Mutating a minibinder against a PadR family transcriptional regulator

The starting design is a helical minibinder of 74 residues that rests mainly its second and fourth helices against the target, a transcriptional regulator of the PadR family. Nothing here has been assayed: all structures and effects on binding are a model's predictions.

Target sequence: MVPGQSQALANLRRGVVEHCILASLRSGERYGFDIARDLEGTLLASAGTLYPLLSRLRKTGLVASSWQESTEGPPRRYYRLTDDGEAALQAFESAWVPFRDAVDAALSDHPTPIDHSTVDHQEEPS

Starting binder sequence: DERELLAELAAEDADVALDYLAHYIIRKERSGEITAETVRFVERFFERLARKPGLYDSAVELRRLFRRWLRRRR

A model of the two together, with the target as the first chain:
Amino acid sequence: MVPGQSQALANLRRGVVEHCILASLRSGERYGFDIARDLEGTLLASAGTLYPLLSRLRKTGLVASSWQESTEGPPRRYYRLTDDGEAALQAFESAWVPFRDAVDAALSDHPTPIDHSTVDHQEEPS
Amino acid sequence: DERELLAELAAEDADVALDYLAHYIIRKERSGEITAETVRFVERFFERLARKPGLYDSAVELRRLFRRWLRRRR
Repeated sequence: MVPGQSQALANLRRGVVEHCILASLRSGERYGFDIARDLEGTLLASAGTLYPLLSRLRKTGLVASSWQESTEGPPRRYYRLTDDGEAALQAFESAWVPFRDAVDAALSDHPTPIDHSTVDHQEEPS
Repeated sequence: DERELLAELAAEDADVALDYLAHYIIRKERSGEITAETVRFVERFFERLARKPGLYDSAVELRRLFRRWLRRRR
């Protein structure tokens, strides 16, 4: 794979995964271990890529966190969506479908050669 | 391995290192590997992080909760 192609994929993946993390927090606080488990193997290559993303989301104010005791084991860091995080997620949702459709159209669209002929009206449209 | 990654993160990004440390502790607990040696590693890691400016409330809180959890295990 060429270097520019690998970087482009990494950039696309990062932005999408960050918003998937935000979406996973919409229903309530989640602890980071559970987020890592749920996303590893699908959207994340490893748990090692999750915590830098959570740190960035925290530093930009899109999530907040707290350390909490657990009766089920060691202390855990819980994350919650902030108002700014919800707004960012809603903006992403509003943009995602039309963006996806535009990209799909551009990638699959094969411009038809300009038809200089008016031979008949039975020619294939488009 | 996990311990080498934690050491690298402690030098580069202590906030991320705290997340990894908490993950590490949970994983060790679930595998039955909270031994005296593991506890010593975790405490030394907290001491390393305490030398870093700008992280201190979060690291202190996790360390306090970790020690409380250890006491309750006995």

Binder helix 2 runs from the target's basic R58 and R77, past its aromatic Y51 and F33, to its loop residue P74. Binder helix 4 lies over target W67, E69 and P75.

Problem: Compared with the starting design, does V to A at position 16 improve predicted binding?

Solution: Yes, predicted binding improves, and this mutant becomes the running best. On helix 2, alanine touches target Y51 and P52 just as valine does. Binder D13 gains a hydrogen bond to target S55, while binder Y20 loses one to the backbone of target G48. The smaller side chain may let the helix settle more comfortably.

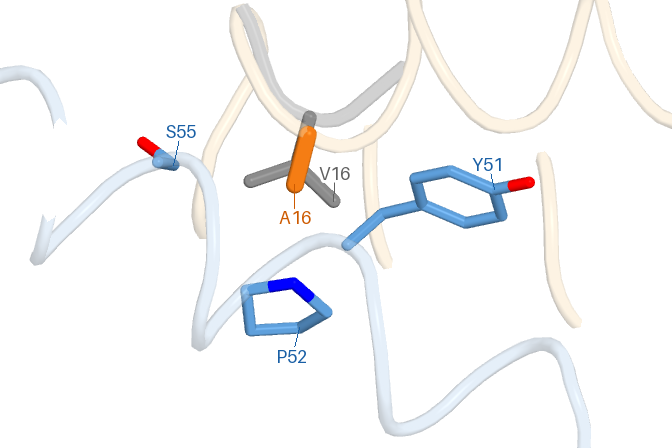
V to A at position 16, with the old side chain gray, the new one orange, and target Y51, P52 and S55 blue. Dashes in these pictures mark polar contacts in a single prediction; the discussion ignores those that don't recur across predictions.

Problem: Is any binding benefit expected from H to N at position 23, L to E at position 65 and F to L at position 66?

Solution: None; the set is a large predicted liability. Binder N23 keeps histidine's contacts with target F33 and Y51, and position 66 hardly reaches the target to begin with. Binder L65, however, lies against target W67, E69 and P75, and glutamate holds none of them. Putting an acid in leucine's place near target E69 plausibly hurts, though that mutation is not isolated.

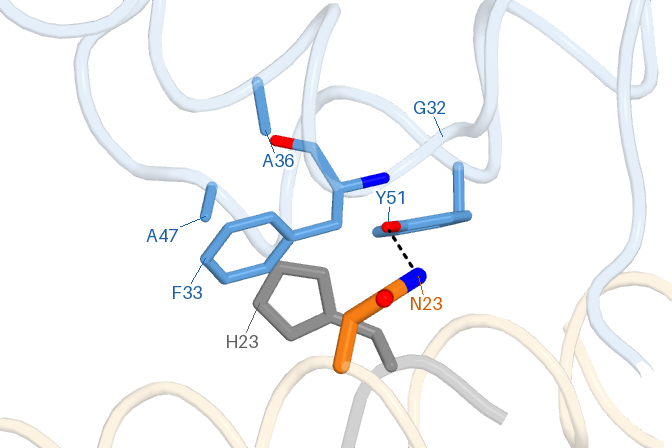
H to N at position 23, with target F33, A47 and Y51.

Problem: Is the mutant with D to Y at position 19 worth synthesizing for tighter binding?

Solution: No, it is predicted to bind far worse. On helix 2, aspartate forms salt bridges with target R58 and R77 and a hydrogen bond with target Y79. Tyrosine trades these for new packing and hydrogen bonds to the backbone of target G32 and F33. Binder A16, Y20 and I26 all lose contacts, suggesting that the bulky ring displaces the helix.

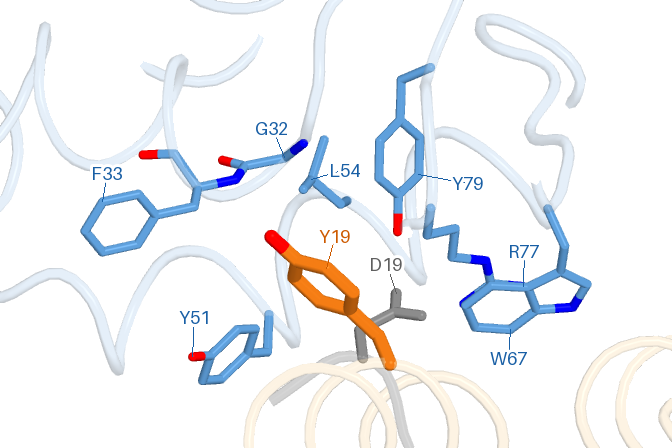
D to Y at position 19, with target G32, F33, Y51, R77 and Y79.

Problem: With A to V at position 16, L to Y at position 62 and W to Y at position 69, is binding predicted to be less or more avid than for the running best?

Solution: Less avid, by prediction. The first mutation undoes the earlier gain. On helix 4, binder Y62 keeps leucine's contacts with target W67 and P75, while binder Y69 stays on the target loop but loses tryptophan's hydrogen bond to the backbone of target G73. Both the reversal and the lost bond may contribute.

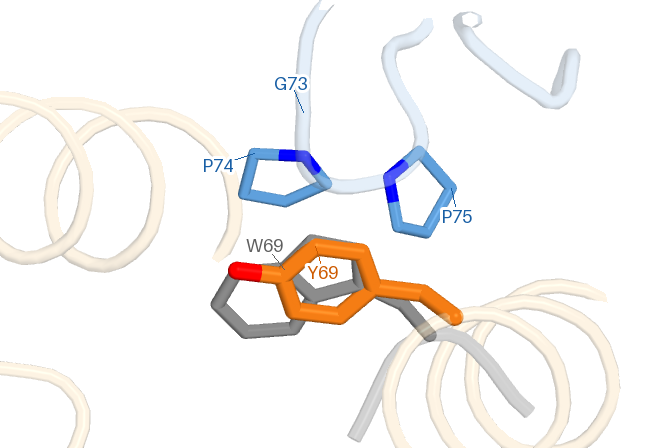
W to Y at position 69, with target G73, P74 and P75.

Problem: Where does the mutant with H to I at position 23, I to V at position 25 and L to F at position 62 stand against the running best?

Solution: Behind it in predicted binding. Isoleucine cannot make histidine's hydrogen bond to target Y51 and no longer touches that ring. Binder I26 and R30 also come away from target F33. Positions 25 and 62 keep their partners, so position 23 is the likeliest, though unproven, cause.

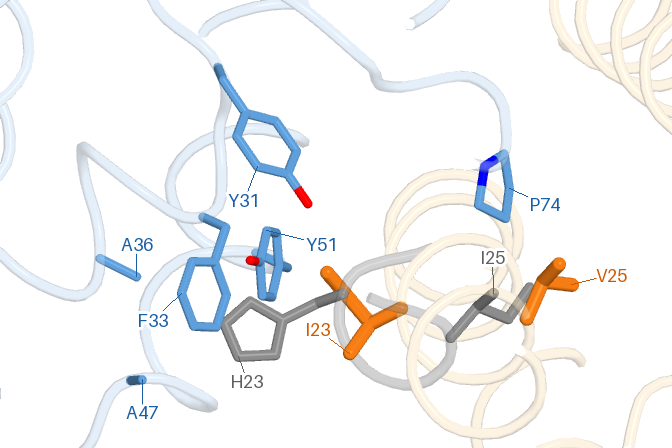
H to I at position 23 and I to V at position 25, with target F33, Y51 and P74.

Problem: Does I to T at position 25 improve predicted binding over the running best?

Solution: No, predicted binding is on a par, so isoleucine stays. Threonine, similarly branched but smaller and polar, still meets target P74, suggesting a tolerant site. Binder D15 loses its salt bridge to target R77 at no evident cost.

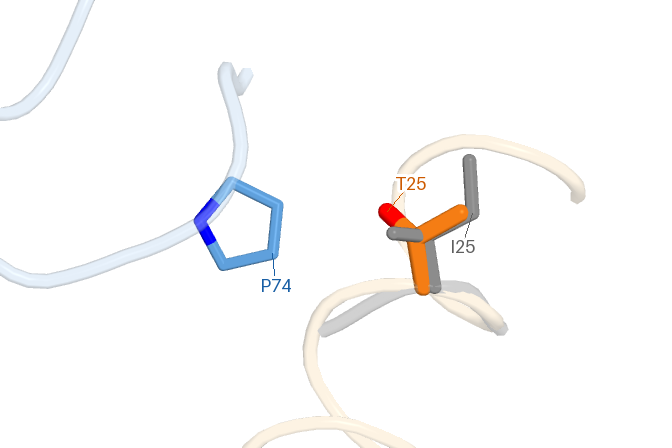
I to T at position 25, with target P74.

Problem: Is any binding benefit expected from D to G at position 19, Y to F at position 20 and L to Y at position 62?

Solution: Yes, a predicted benefit, and all three mutations join A16 in the running best. Glycine gives up aspartate's salt bridges and only grazes the target, but binder D15 gains a backbone hydrogen bond with target R77, and binder R27 reaches target F33. Binder F20 still covers target G48 and Y51, and binder Y62 still covers target W67 and P75. Removing the side chain at position 19 may help helix 2 sit better, but no single mutation can take the credit.

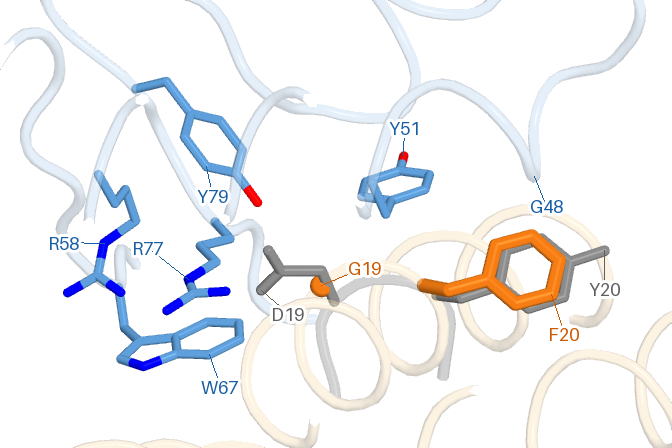
D to G at position 19 and Y to F at position 20, with target G48, Y51, R58 and R77.

Problem: For tighter binding, is it worth making the mutant with A to S at position 16, A to E at position 22 and S to P at position 58?

Solution: No, it is expected to bind worse. Binder S16 and E22 keep the alanines' contacts but bring polar groups to the rings of target Y51 and W67, respectively. On helix 4, proline retains the backbone hydrogen bond to target W67 but lacks serine's side-chain bond. Any of these could be responsible.

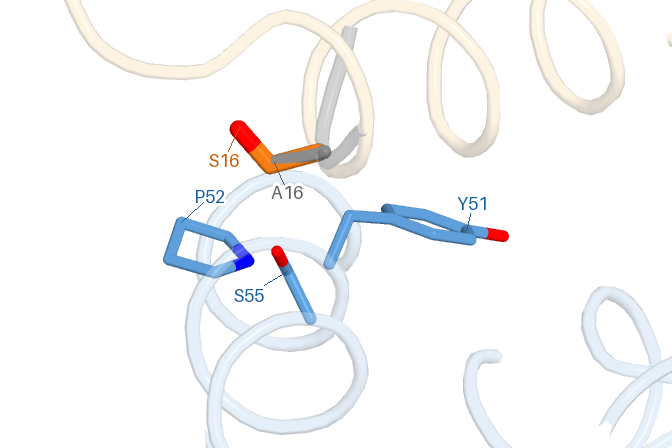
A to S at position 16, with target Y51, P52 and S55.

Problem: Is the mutant with D to W at position 13 predicted to bind less or more avidly than the running best?

Solution: Less avidly, in the model. From a binder loop, aspartate makes a hydrogen bond to target S55 and a salt bridge to target K59, whereas tryptophan finds no lasting contact. The salt bridge from binder R72 to target E69 also disappears. A small acid seems to suit this polar spot better than a large ring.

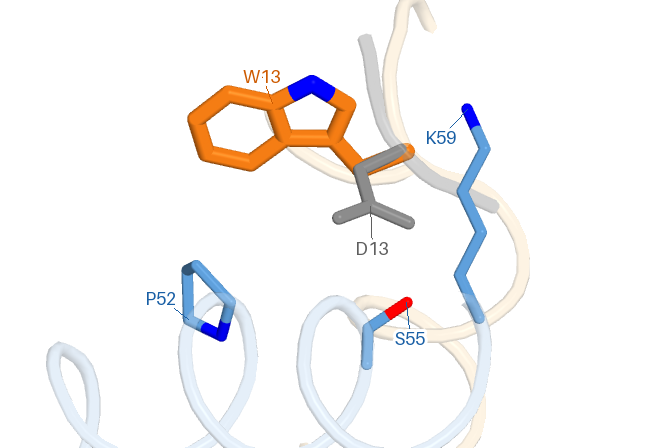
D to W at position 13, with target P52, S55 and K59.

Problem: Where do I to T at position 25, I to V at position 26 and E to V at position 29 leave the design relative to the running best?

Solution: Behind it in computed binding. All three helix 2 residues still touch target P74. However, binder R30 loses a hydrogen bond to target Y31, and binder W69 leaves target P75 as binder F66 gains contact with both prolines. Since threonine alone was harmless earlier, the shorter side chains at positions 26 and 29 are the likelier causes.

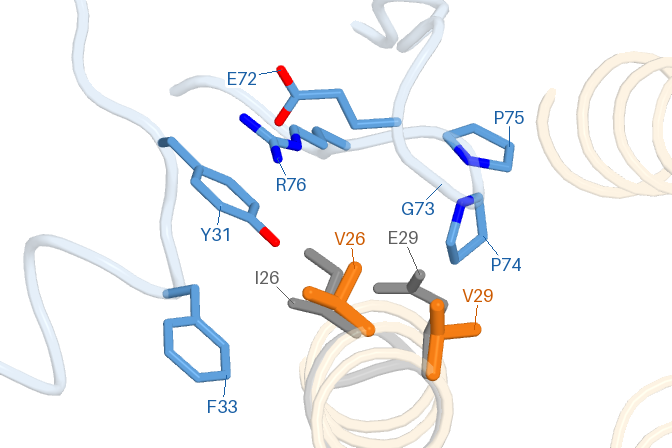
I to V at position 26 and E to V at position 29, with target Y31, F33, P74 and P75.

Problem: Compared with the running best, does F to Q at position 66 improve predicted binding?

Solution: No, predicted binding declines. Either residue only brushes target P75, and binder R72 even gains a hydrogen bond to the backbone of target S70, so the contacts do not explain the result. Phenylalanine may instead support helix 4 within the binder's own fold.

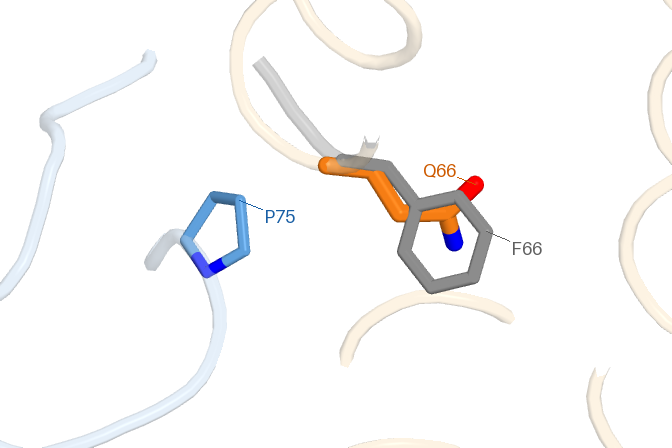
F to Q at position 66, with target P75.

Problem: Is any binding benefit expected from F to M at position 20, S to Q at position 58 and L to N at position 65?

Solution: None; together they are a predicted liability. Methionine keeps target Y51 but loses target G48. Glutamine exchanges serine's hydrogen bonds to target W67 for one to target R77, and asparagine loses leucine's contact with that same tryptophan. Poorer coverage of target W67 is a plausible part of the cost.

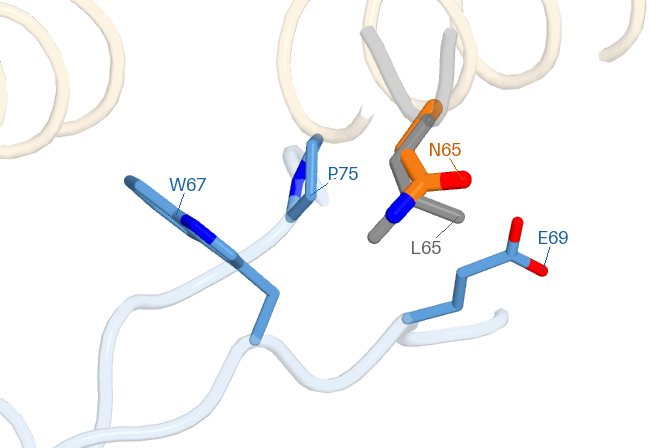
L to N at position 65, with target W67, E69 and P75.

Problem: Is the mutant with L to I at position 9, I to V at position 26 and R to A at position 27 worth synthesizing for tighter binding?

Solution: No, its modelled binding is worse. On helix 1, position 9 shifts from target P52 to target G48, which binder L5 no longer touches. On helix 2, valine falls short of target Y31 and alanine scarcely reaches target F33. Thinner packing in several places may add up.

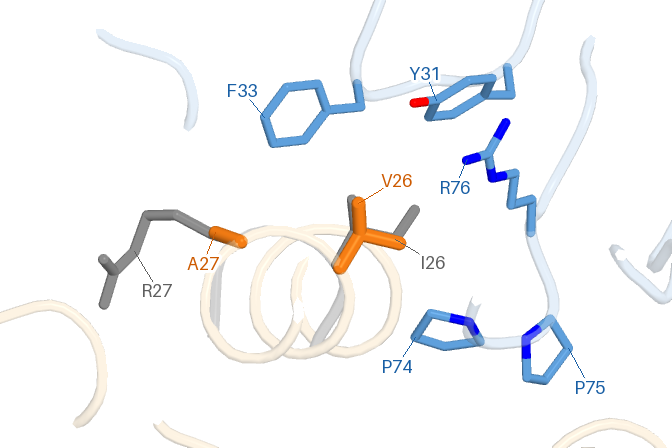
I to V at position 26 and R to A at position 27, with target Y31, F33 and P74.

Problem: With E to D at position 29, E to D at position 37 and Y to F at position 62, is the design predicted to bind less or more avidly than the running best?

Solution: About equally avidly, by prediction, and the mutations are not kept. Binder D29 still meets target P74, and position 37, on helix 3, has no stable target contact either way. Binder F62 keeps target W67 and P75, suggesting that tyrosine's hydroxyl is dispensable.

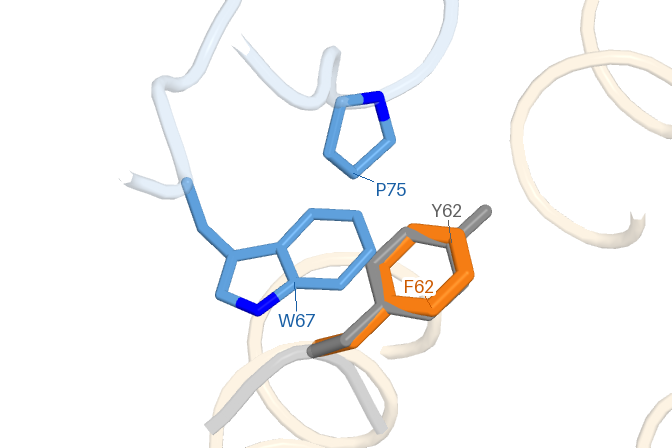
Y to F at position 62, with target W67 and P75.

Problem: Where does the mutant with L to W at position 18 stand against the running best?

Solution: Behind it in predicted binding. Both side chains reach from helix 2 to target W67, but with tryptophan, binder S58 loses its backbone hydrogen bond to that residue and binder R30 loses its bond to target Y31. The larger ring may crowd the site.

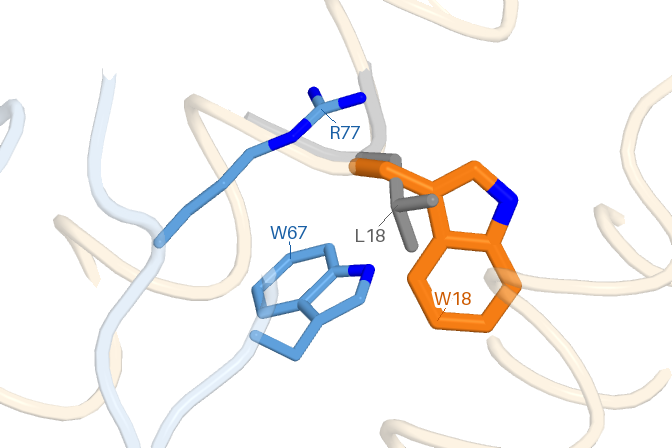
L to W at position 18, with target W67 and R77.

Problem: Does R to K at position 72 improve predicted binding over the running best?

Solution: No, predicted binding is on a par, and arginine stays. Lysine preserves the salt bridge from helix 4 to target E69, so either positive side chain appears to serve.

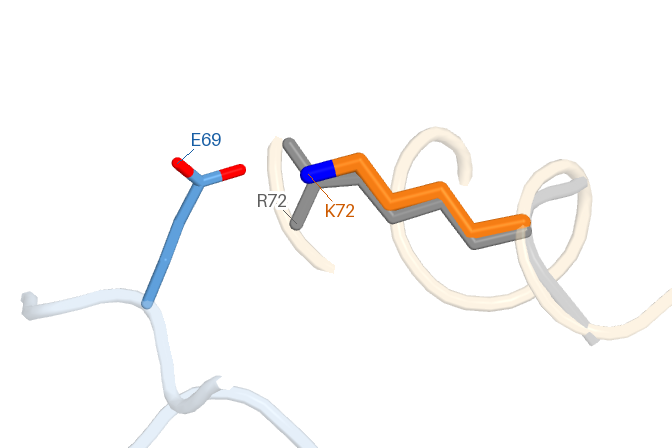
R to K at position 72, with target E69.

Problem: Is any binding benefit expected from R to K at position 68?

Solution: No benefit and no harm are predicted, so the running best is unchanged. Like arginine, lysine lies along target E69 and forms a salt bridge with it. A long, positively charged side chain seems sufficient on this turn of helix 4.

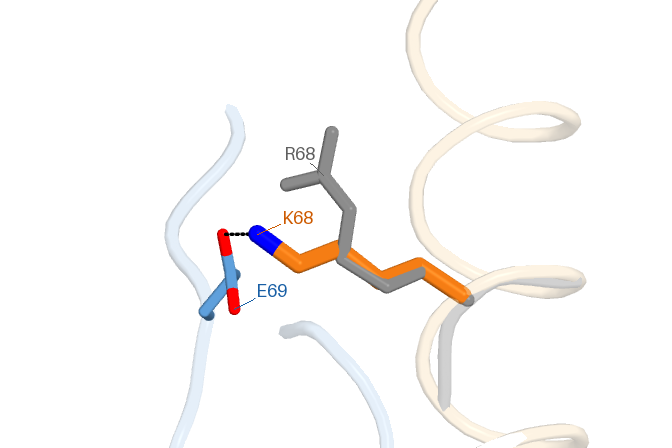
R to K at position 68, with target E69.

The best design overall carries V to A at position 16, D to G at position 19, Y to F at position 20 and L to Y at position 62. It is predicted to bind far better than the starting design, and its interface is modelled with confidence.

Final binder sequence: DERELLAELAAEDADAALGFLAHYIIRKERSGEITAETVRFVERFFERLARKPGLYDSAVEYRRLFRRWLRRRR

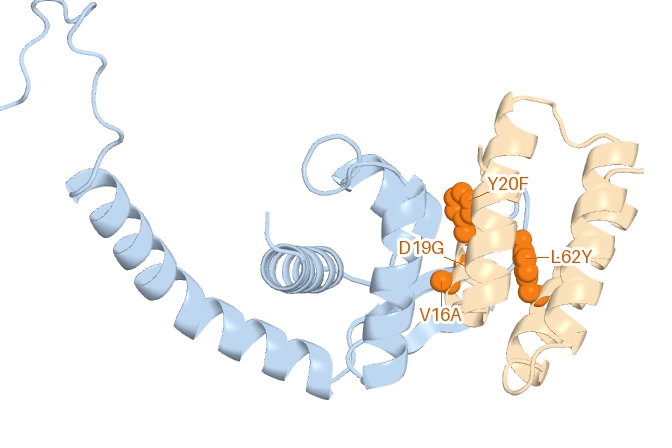
The whole final complex, with the target pale blue, the binder pale orange and the side chains that differ from the start as orange spheres.

Along binder helix 2, the predictions favor small residues near target Y51: alanine at position 16 and, in the company of F20 and Y62, glycine at position 19. They favor keeping binder D13 and D15 opposite target S55, R58, K59 and R77, histidine at position 23 against target Y51, and binder I26 and R27 over target F33, though D15 is never varied and positions 23, 26 and 27 change only in combinations.

Along binder helix 4, the favored pattern is serine at position 58, tyrosine or phenylalanine at 62 and leucine at 65 around target W67, with tryptophan at 69 on the target's proline-rich loop, all inferred from combined mutations. Either arginine or lysine at position 68 or 72 pairs with target E69, and back on helix 2, position 25 tolerates threonine. The predictions disfavor large aromatic residues at binder positions 13, 18 and 19, glutamine in place of binder F66, and combinations that make position 65 polar or strip contacts from target W67, Y51 and F33.